The starting design is a 67-residue minibinder that sets two helices and their connecting loop against the target, the plasmid maintenance system killer protein. All structures and outcomes described here are computed, and none comes from an experiment.

Target sequence: MTVRFASRTLERCYVSSALALRRYGQVVGRRYIQRINIIKHVKSPAELIALPGLHCHALKGNLSGRHTILLTGQVRLIVSIRDDFATIEEVSKHYD

Starting design: MSEEERRKLKEKLESTARRIVISIDMYQEYEEAGVDEESDKETVEEVKDGIKKDIELFIELFEKYKQ

Folding the sequences together gives this model.
């Protein structure tokens, strides 16, 4: 899919592993980059949602096409999906 | 089998193969990082189970395709 970024910081963290690790820590930073590479590699939103272990699912009341993707037990990647475009919106701490 | 049915089946084979390759990459990351959270342990098992099911599906789809 085509990937876009909601902010310059989000894009810089994707293109520089050093910045991702500094901002998010080693595990979250590595997975941030890997998950975005996965989004770029899939051919459709359906393929992304079908990936085991990714836990890609729409947020409740989702008028904007926002989805969460698992990074760790406490951290999620928020992505807006519309047609073949995915916008990286946020790395969000999720407290259950 | 019609040409369209064969083309769609080939697309399913390709999509299933792509899911397997991506899932192996996810598995490798967990193996390298080590699993130190309960959620990571659960996710690793989901990824491993998904790879197994997708391999079984791929074989099934290919048996239809070669007919």
């Amino acid at each position: 899919m085509t990937v876009r970024f909601a902010s310059r910081t989000l894009e810089r963290c994707y293109v520089s592993s050093a910045l991702a690790l500094r901002r998010y820590g080693q595990v979250v930073g590595r997975r941030y980059i890997q998950r975005i590479n996965i989004i770029k590699h899939v051919k459709s939103p359906a393929e992304l949602i079908a990936l085991p272990g990714l836990h890609c699912h729409a947020l409740k009341g989702n008028l904007s096409g926002r989805h969460t993707i698992l990074l760790t037990g406490q951290v999620r990647l928020i992505v807006s999906i519309r047609d073949d475009f995915a916008t990286i919106e946020e790395v969000s701490k999720h407290y259950d | 089998m019609s040409e369209e049915e064969r083309r769609k089946l080939k697309e399913k084979l390709e999509s299933t193969a792509r899911r397997i390759v991506i899932s192996i990459d996810m598995y490798q990351e967990y193996e390298e990082a080590g699993v130190d959270e309960e959620s990571d342990k659960e996710t690793v098992e989901e990824v491993k189970d998904g790879i197994k099911k997708d391999i079984e599906l791929f074989i099934e789809l290919f048996e239809k395709y070669k007919q």

On the binder's first helix, Ile22 and Met26 lie against a largely hydrophobic patch formed by the target's Ile38, His41, Leu51 and Leu54. At one end of this patch, binder Ser15 and Arg18 engage target Glu47. At the other, binder Asp25, Glu29 and Tyr30, together with Asp40 from the second helix, meet a target helix bearing Arg30, Arg31, Gln34 and Arg35. The binder's loop and second helix also reach the target's Gly53, His55, Leu70 and Gly73.

The first round applies R19Y/E29A/Y30F to the starting design. Binder Arg19 rests on target Ala50, Leu51 and Pro52, Glu29 forms salt bridges with Arg30 and Arg31, and Tyr30 lies against Arg31 while hydrogen bonding to Arg35. The modelled interface deteriorates severely, and the binder can no longer be placed reliably. Removing both a carboxylate and a hydroxyl opposite the target's arginines is a plausible cause, but the tyrosine at position 19 could also be responsible.

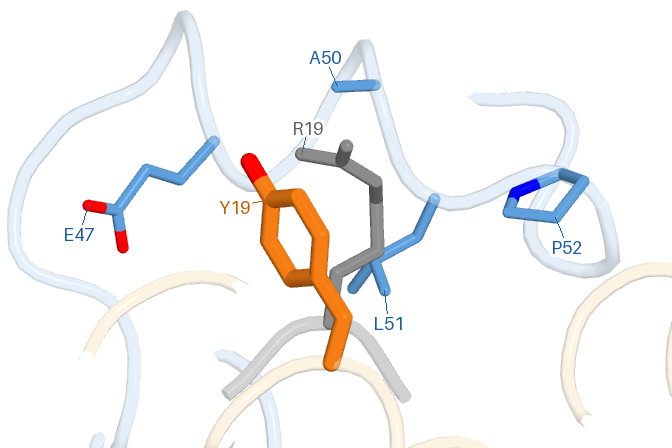
R19Y near target Glu47, Ala50, Leu51 and Pro52, with the old side chain in gray, the new one in orange and the target's residues in blue. In every panel, a dashed line is a polar contact in that particular model; the discussion ignores those that don't recur across predictions.

Round 2, also on the starting design, introduces R19I/S39T/V47I. Besides replacing Arg19, it alters binder Ser39, which hydrogen bonds to the backbone of target Gly73, and Val47, which only grazes Pro52 and Gly53. Predicted affinity is higher, and this design becomes the running best. Ile19 packs against target Glu47 and Leu51, Thr39 exchanges the hydrogen bond for packing against Leu70 and Gly73, and Ile47 remains marginal. Binder Glu46 no longer packs against target His55 but keeps its hydrogen bond there. Better nonpolar contact with the two leucines may explain the gain, although no single mutation can be credited.

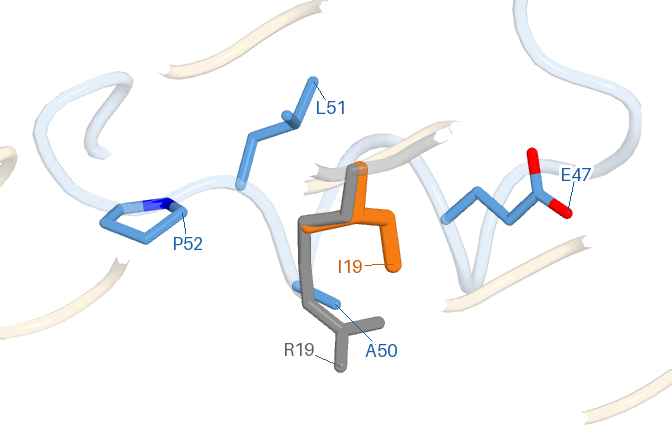
R19I beside target Glu47, Ala50, Leu51 and Pro52.

Round 3 tests V44A at a position in the binder's second helix that has no lasting contact with the target. The mutation is predicted to be tolerated, and the running best stands. Ala44 is equally uninvolved, and the loss of a backbone hydrogen bond between binder Asp25 and target Gln34 carries no evident cost.

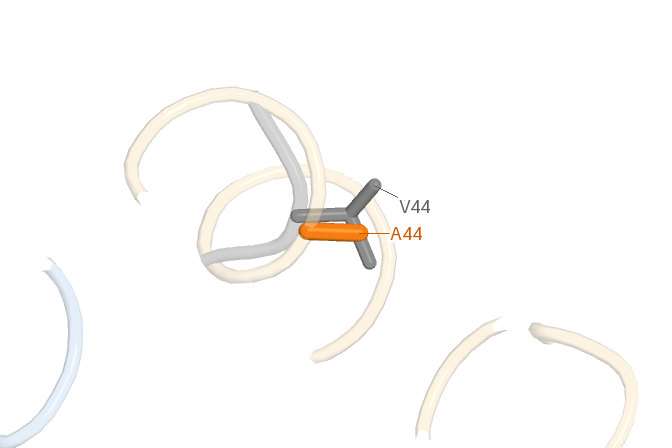
V44A, with no target residue close enough to be drawn.

In round 4, E29D/T39S/I47V shortens binder Glu29, which lies along target Arg30, Arg31 and Gln34, and restores the original residues in place of Thr39, next to Leu70, and the peripheral Ile47. The variant comes out behind in the prediction and is dropped. Asp29 forms salt bridges with both arginines but packs only against Gln34, while Ser39 regains the Gly73 hydrogen bond and leaves Leu70. Binder Glu32 also pairs with target Arg30. Since charge pairing survives, reduced packing is the likelier explanation.

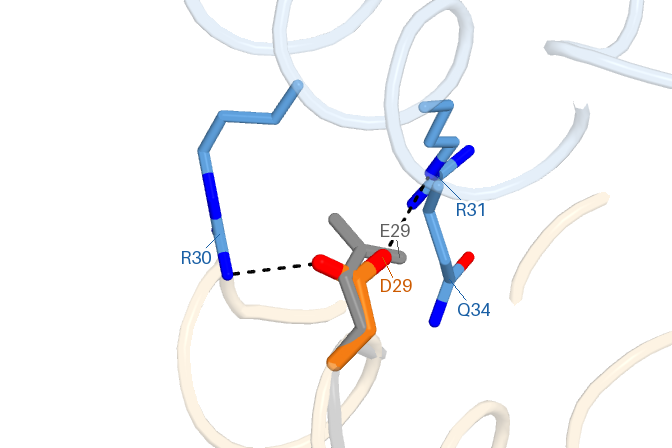
E29D facing target Arg30, Arg31 and Gln34.

Round 5 makes V21A in the binder's first helix, where Val21 does not engage the target. Predicted affinity is essentially unchanged, so the mutation is not kept. The alanine makes no steady contact either, suggesting that the interface does not depend on bulk here.

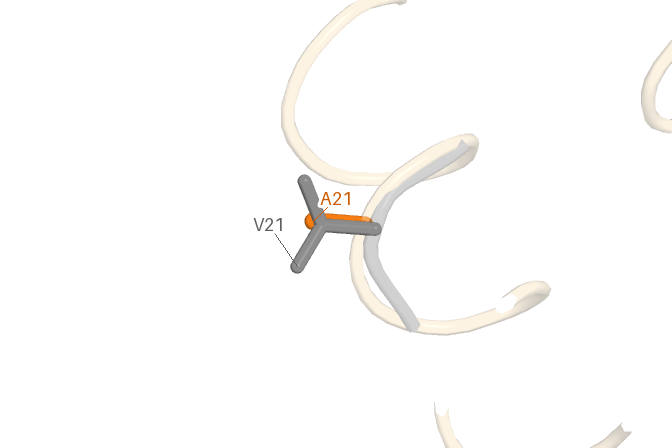
V21A, with no target residue in drawing range.

Round 6 places V35S in the binder's connecting loop, at a valine with no consistent target partner. The modelled interface improves, and this variant takes over as the running best. Ser35 has no such partner either, so the contacts do not explain the gain. A small polar residue may simply suit the loop better.

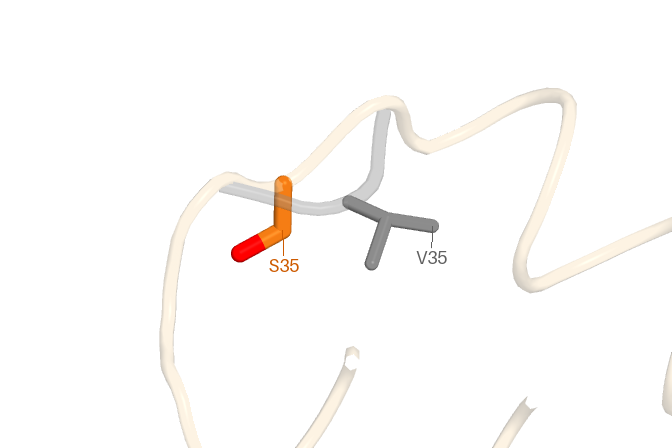
V35S, shown without target residues because none is near enough.

In round 7, E45Q removes the charge from Glu45, a residue of the binder's second helix that stays clear of the target. The prediction puts the variant level with the running best, which is retained. Gln45 also stays clear, and this charge appears dispensable.

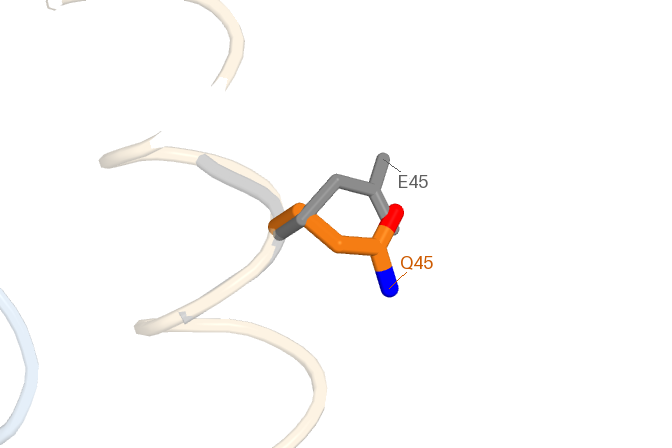
E45Q, with no target residue close enough to appear.

Round 8 introduces E3P at the start of the binder's first helix, where Glu3 has no target partner. It is expected to leave affinity about the same and is not adopted. Pro3 adds no contact, and proline is generally accommodated in a helix's first turn, where its missing amide hydrogen matters little.

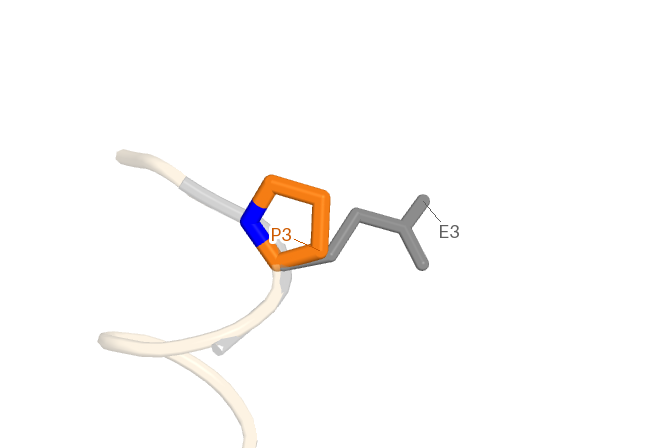
E3P, with no target residue nearby to draw.

Round 9 combines I19M/E29D/T39S. In the running best, Ile19 contacts target Leu51, Glu29 packs and pairs with Arg30 and Arg31, and Thr39 sits against Leu70 and Gly73. Predicted affinity is lower, and the mutations are discarded. Met19 reaches Ala50 as well as Leu51, but Asp29 again keeps the salt bridges without packing against the arginines, and Ser39 again gives up Leu70. The pair shared with round 4 is the probable liability, though its members are not separated and the methionine's own effect is unknown.

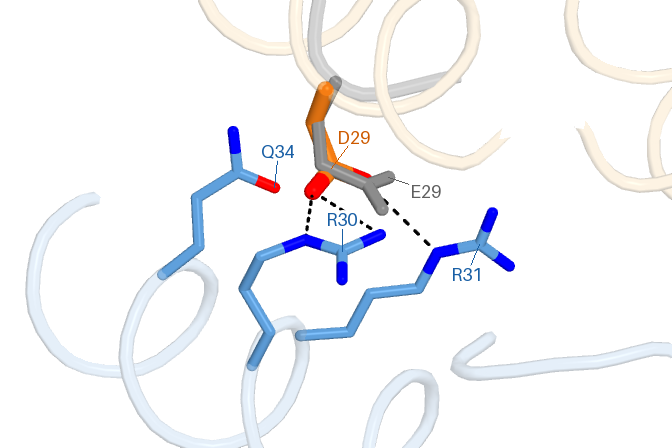
E29D alongside target Arg30, Arg31 and Gln34.

Round 10 repeats V44A, now with Ser35 present and binder Val44 still out of contact with the target. The modelled interface neither improves nor deteriorates appreciably, and valine stays. Ala44 contacts nothing on the target, while binder Asp25 loses its backbone hydrogen bond to target Gln34 and Glu29 stops packing against it. These Gln34 contacts therefore seem to be of secondary importance.

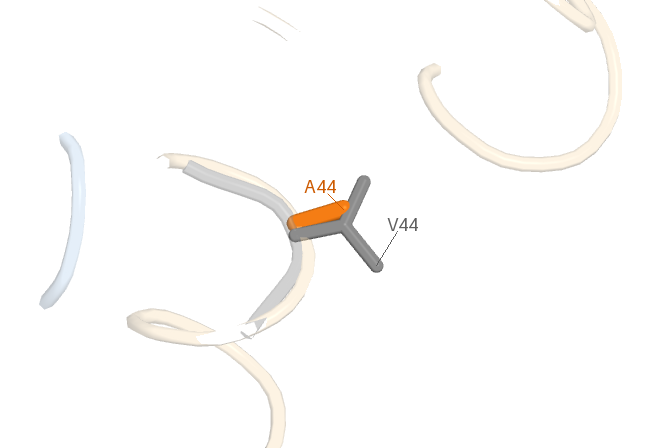
V44A, again with no target residue within drawing distance.

In round 11, I47H replaces binder Ile47, which only brushes target Pro52 and Gly53. This mutation is predicted to be highly damaging and is rejected. His47 packs against Gly53, as does binder Met26, while the Asp25 backbone hydrogen bond to target Gln34 and the packing of Glu29 against Arg30 disappear. A polar ring probably fits poorly in a space that accepts valine or isoleucine, and may shift the binder's helices. Closer contact with the target is no benefit in this case.

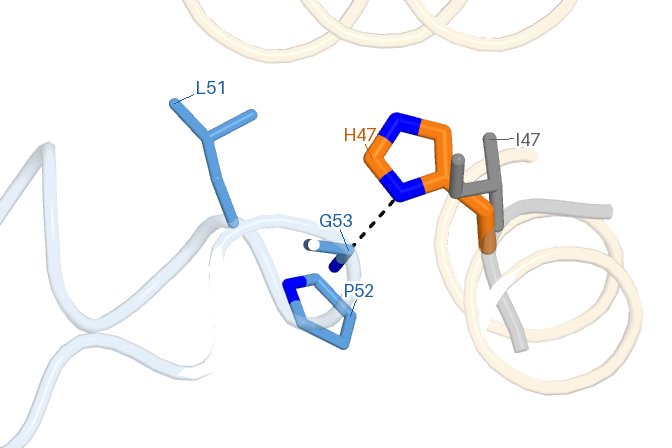
I47H next to target Leu51, Pro52 and Gly53.

Round 12 tests S2T near the binder's amino terminus, where Ser2 makes no sustained target contact. The prediction shows no real difference, and serine is kept. Thr2 likewise stays off the target, and either hydroxyl side chain could cap the helix that follows.

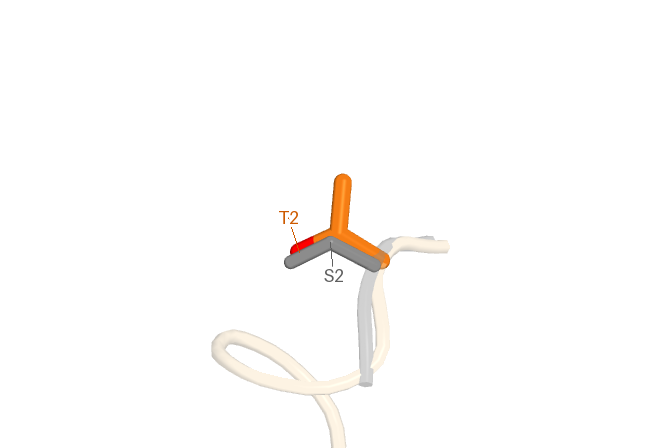
S2T, with no target residue close enough to show.

Round 13 makes R18S. Binder Arg18 lies against target His41 and Lys43 and forms a salt bridge with Glu47. The mutation is expected to reduce affinity sharply, so the running best is unchanged. Ser18 has no steady contact with the target. As the sole mutation, it points directly to the value of arginine here, probably because the long side chain supplies both packing surface and a positive charge that reaches Glu47.

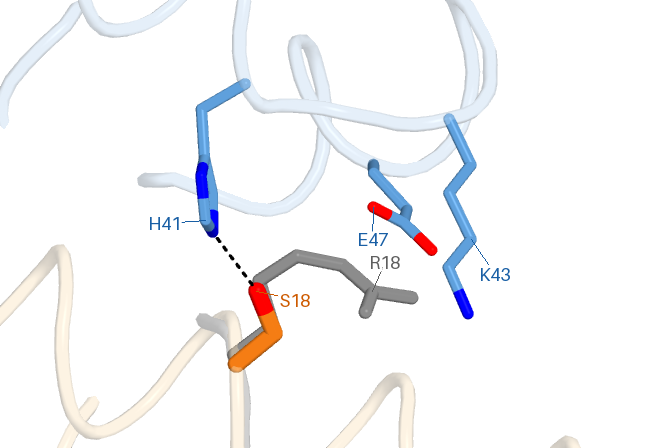
R18S opposite target His41, Lys43 and Glu47.

Round 14 applies E3P/E29L/Q67P. Binder Glu3 and Gln67 lie off the interface, whereas Glu29 packs against target Arg30, Arg31 and Gln34 and pairs with both arginines. The modelled interface deteriorates, and the variant is set aside. Leu29 preserves the packing but cannot form salt bridges, and a new one between binder Glu32 and target Arg30 does not rescue the design. Neither proline touches the target. Because E3P alone is tolerated, the lost charge is the likely cause, although Q67P is not tested separately.

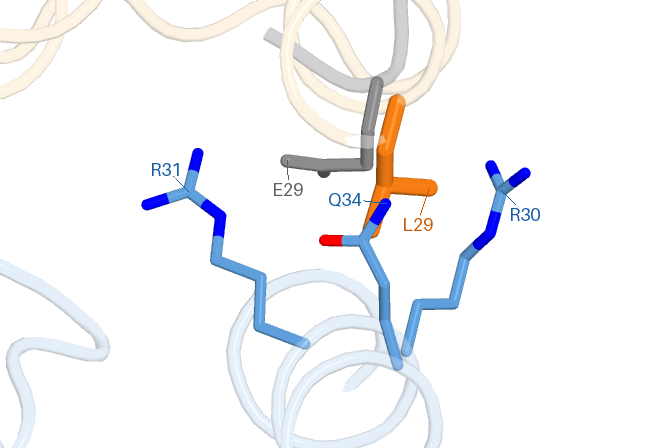
E29L against target Arg30, Arg31 and Gln34.

Round 15 returns to V21A, this time in the design carrying Ser35, where binder Val21 still lacks a target partner. The mutation is again predicted to be tolerated and is not carried forward. Ala21 gains no contact, consistent with a permissive position.

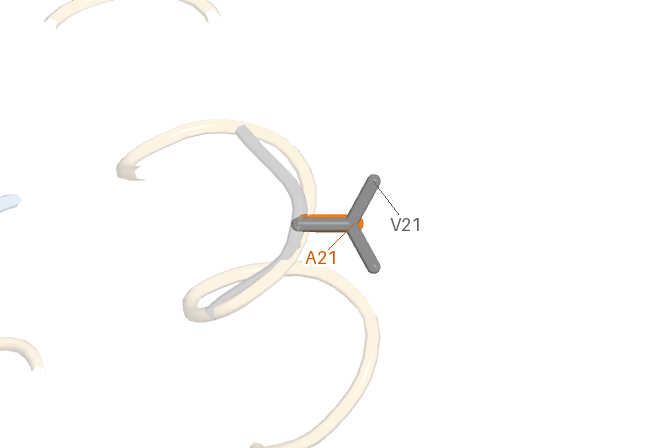
V21A, once more with no target residue near enough to draw.

Round 16 introduces A33V/T39V/E46D. Binder Ala33 is at the margin of target Arg30 and Arg31, Thr39 rests on Leu70 and Gly73, and Glu46 hydrogen bonds to His55. The combination comes out behind in the prediction and is not retained. Val33 packs against target Val27 and Arg30, Val39 keeps the threonine's packing, and Asp46 keeps the hydrogen bond. Binder Met26 and Ile47 now pack against target Gly53, and Arg30 pairs with binder Glu32 while losing both its packing and its salt bridge with Glu29. The larger residue at 33 may divert Arg30, but the loss of the threonine hydroxyl or the shorter acid at 46 could also contribute.

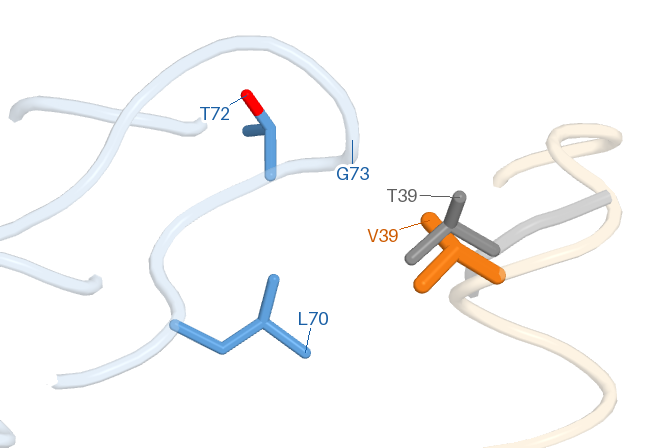
T39V near target Leu70, Thr72 and Gly73.

The best design overall is the one from round 6, carrying R19I/V35S/S39T/V47I. Its interface is modelled with confidence, and its predicted affinity is higher than that of the starting design.

Final design: MSEEERRKLKEKLESTARIIVISIDMYQEYEEAGSDEETDKETVEEIKDGIKKDIELFIELFEKYKQ

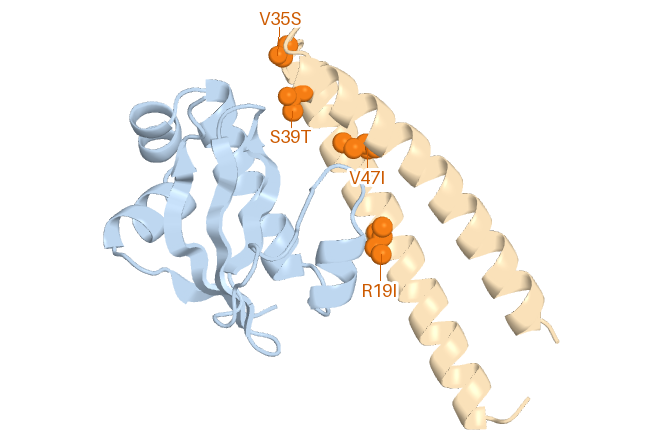
The whole final complex, with the target in pale blue, the binder in pale orange and the side chains that differ from the start as orange spheres.

Against this target, the predictions favor a nonpolar center flanked by complementary charges. Binder Ile19, Ile22 and Met26 cover the patch around target Ile38, Leu51 and Leu54, although the latter two binder positions are never varied. The clearest requirement is a long, positive side chain at binder position 18, reaching target Glu47. Opposite target Arg30 and Arg31, glutamate appears best at position 29 because it offers both packing and charge, though that evidence comes only from combined mutations. Binder Tyr30 and Asp40 add polar contacts to the same arginine-rich helix, and Glu46 bonds to target His55.

The predictions also favor threonine at binder position 39 beside target Leu70, with the same caveat about combined mutations, along with an aliphatic residue at 47 and serine at loop position 35. They weigh against truncating Arg18, placing histidine at 47 and, less certainly, shortening or neutralizing Glu29. The substitutions tried at binder positions 2, 3, 21, 44 and 45 make little difference to predicted affinity.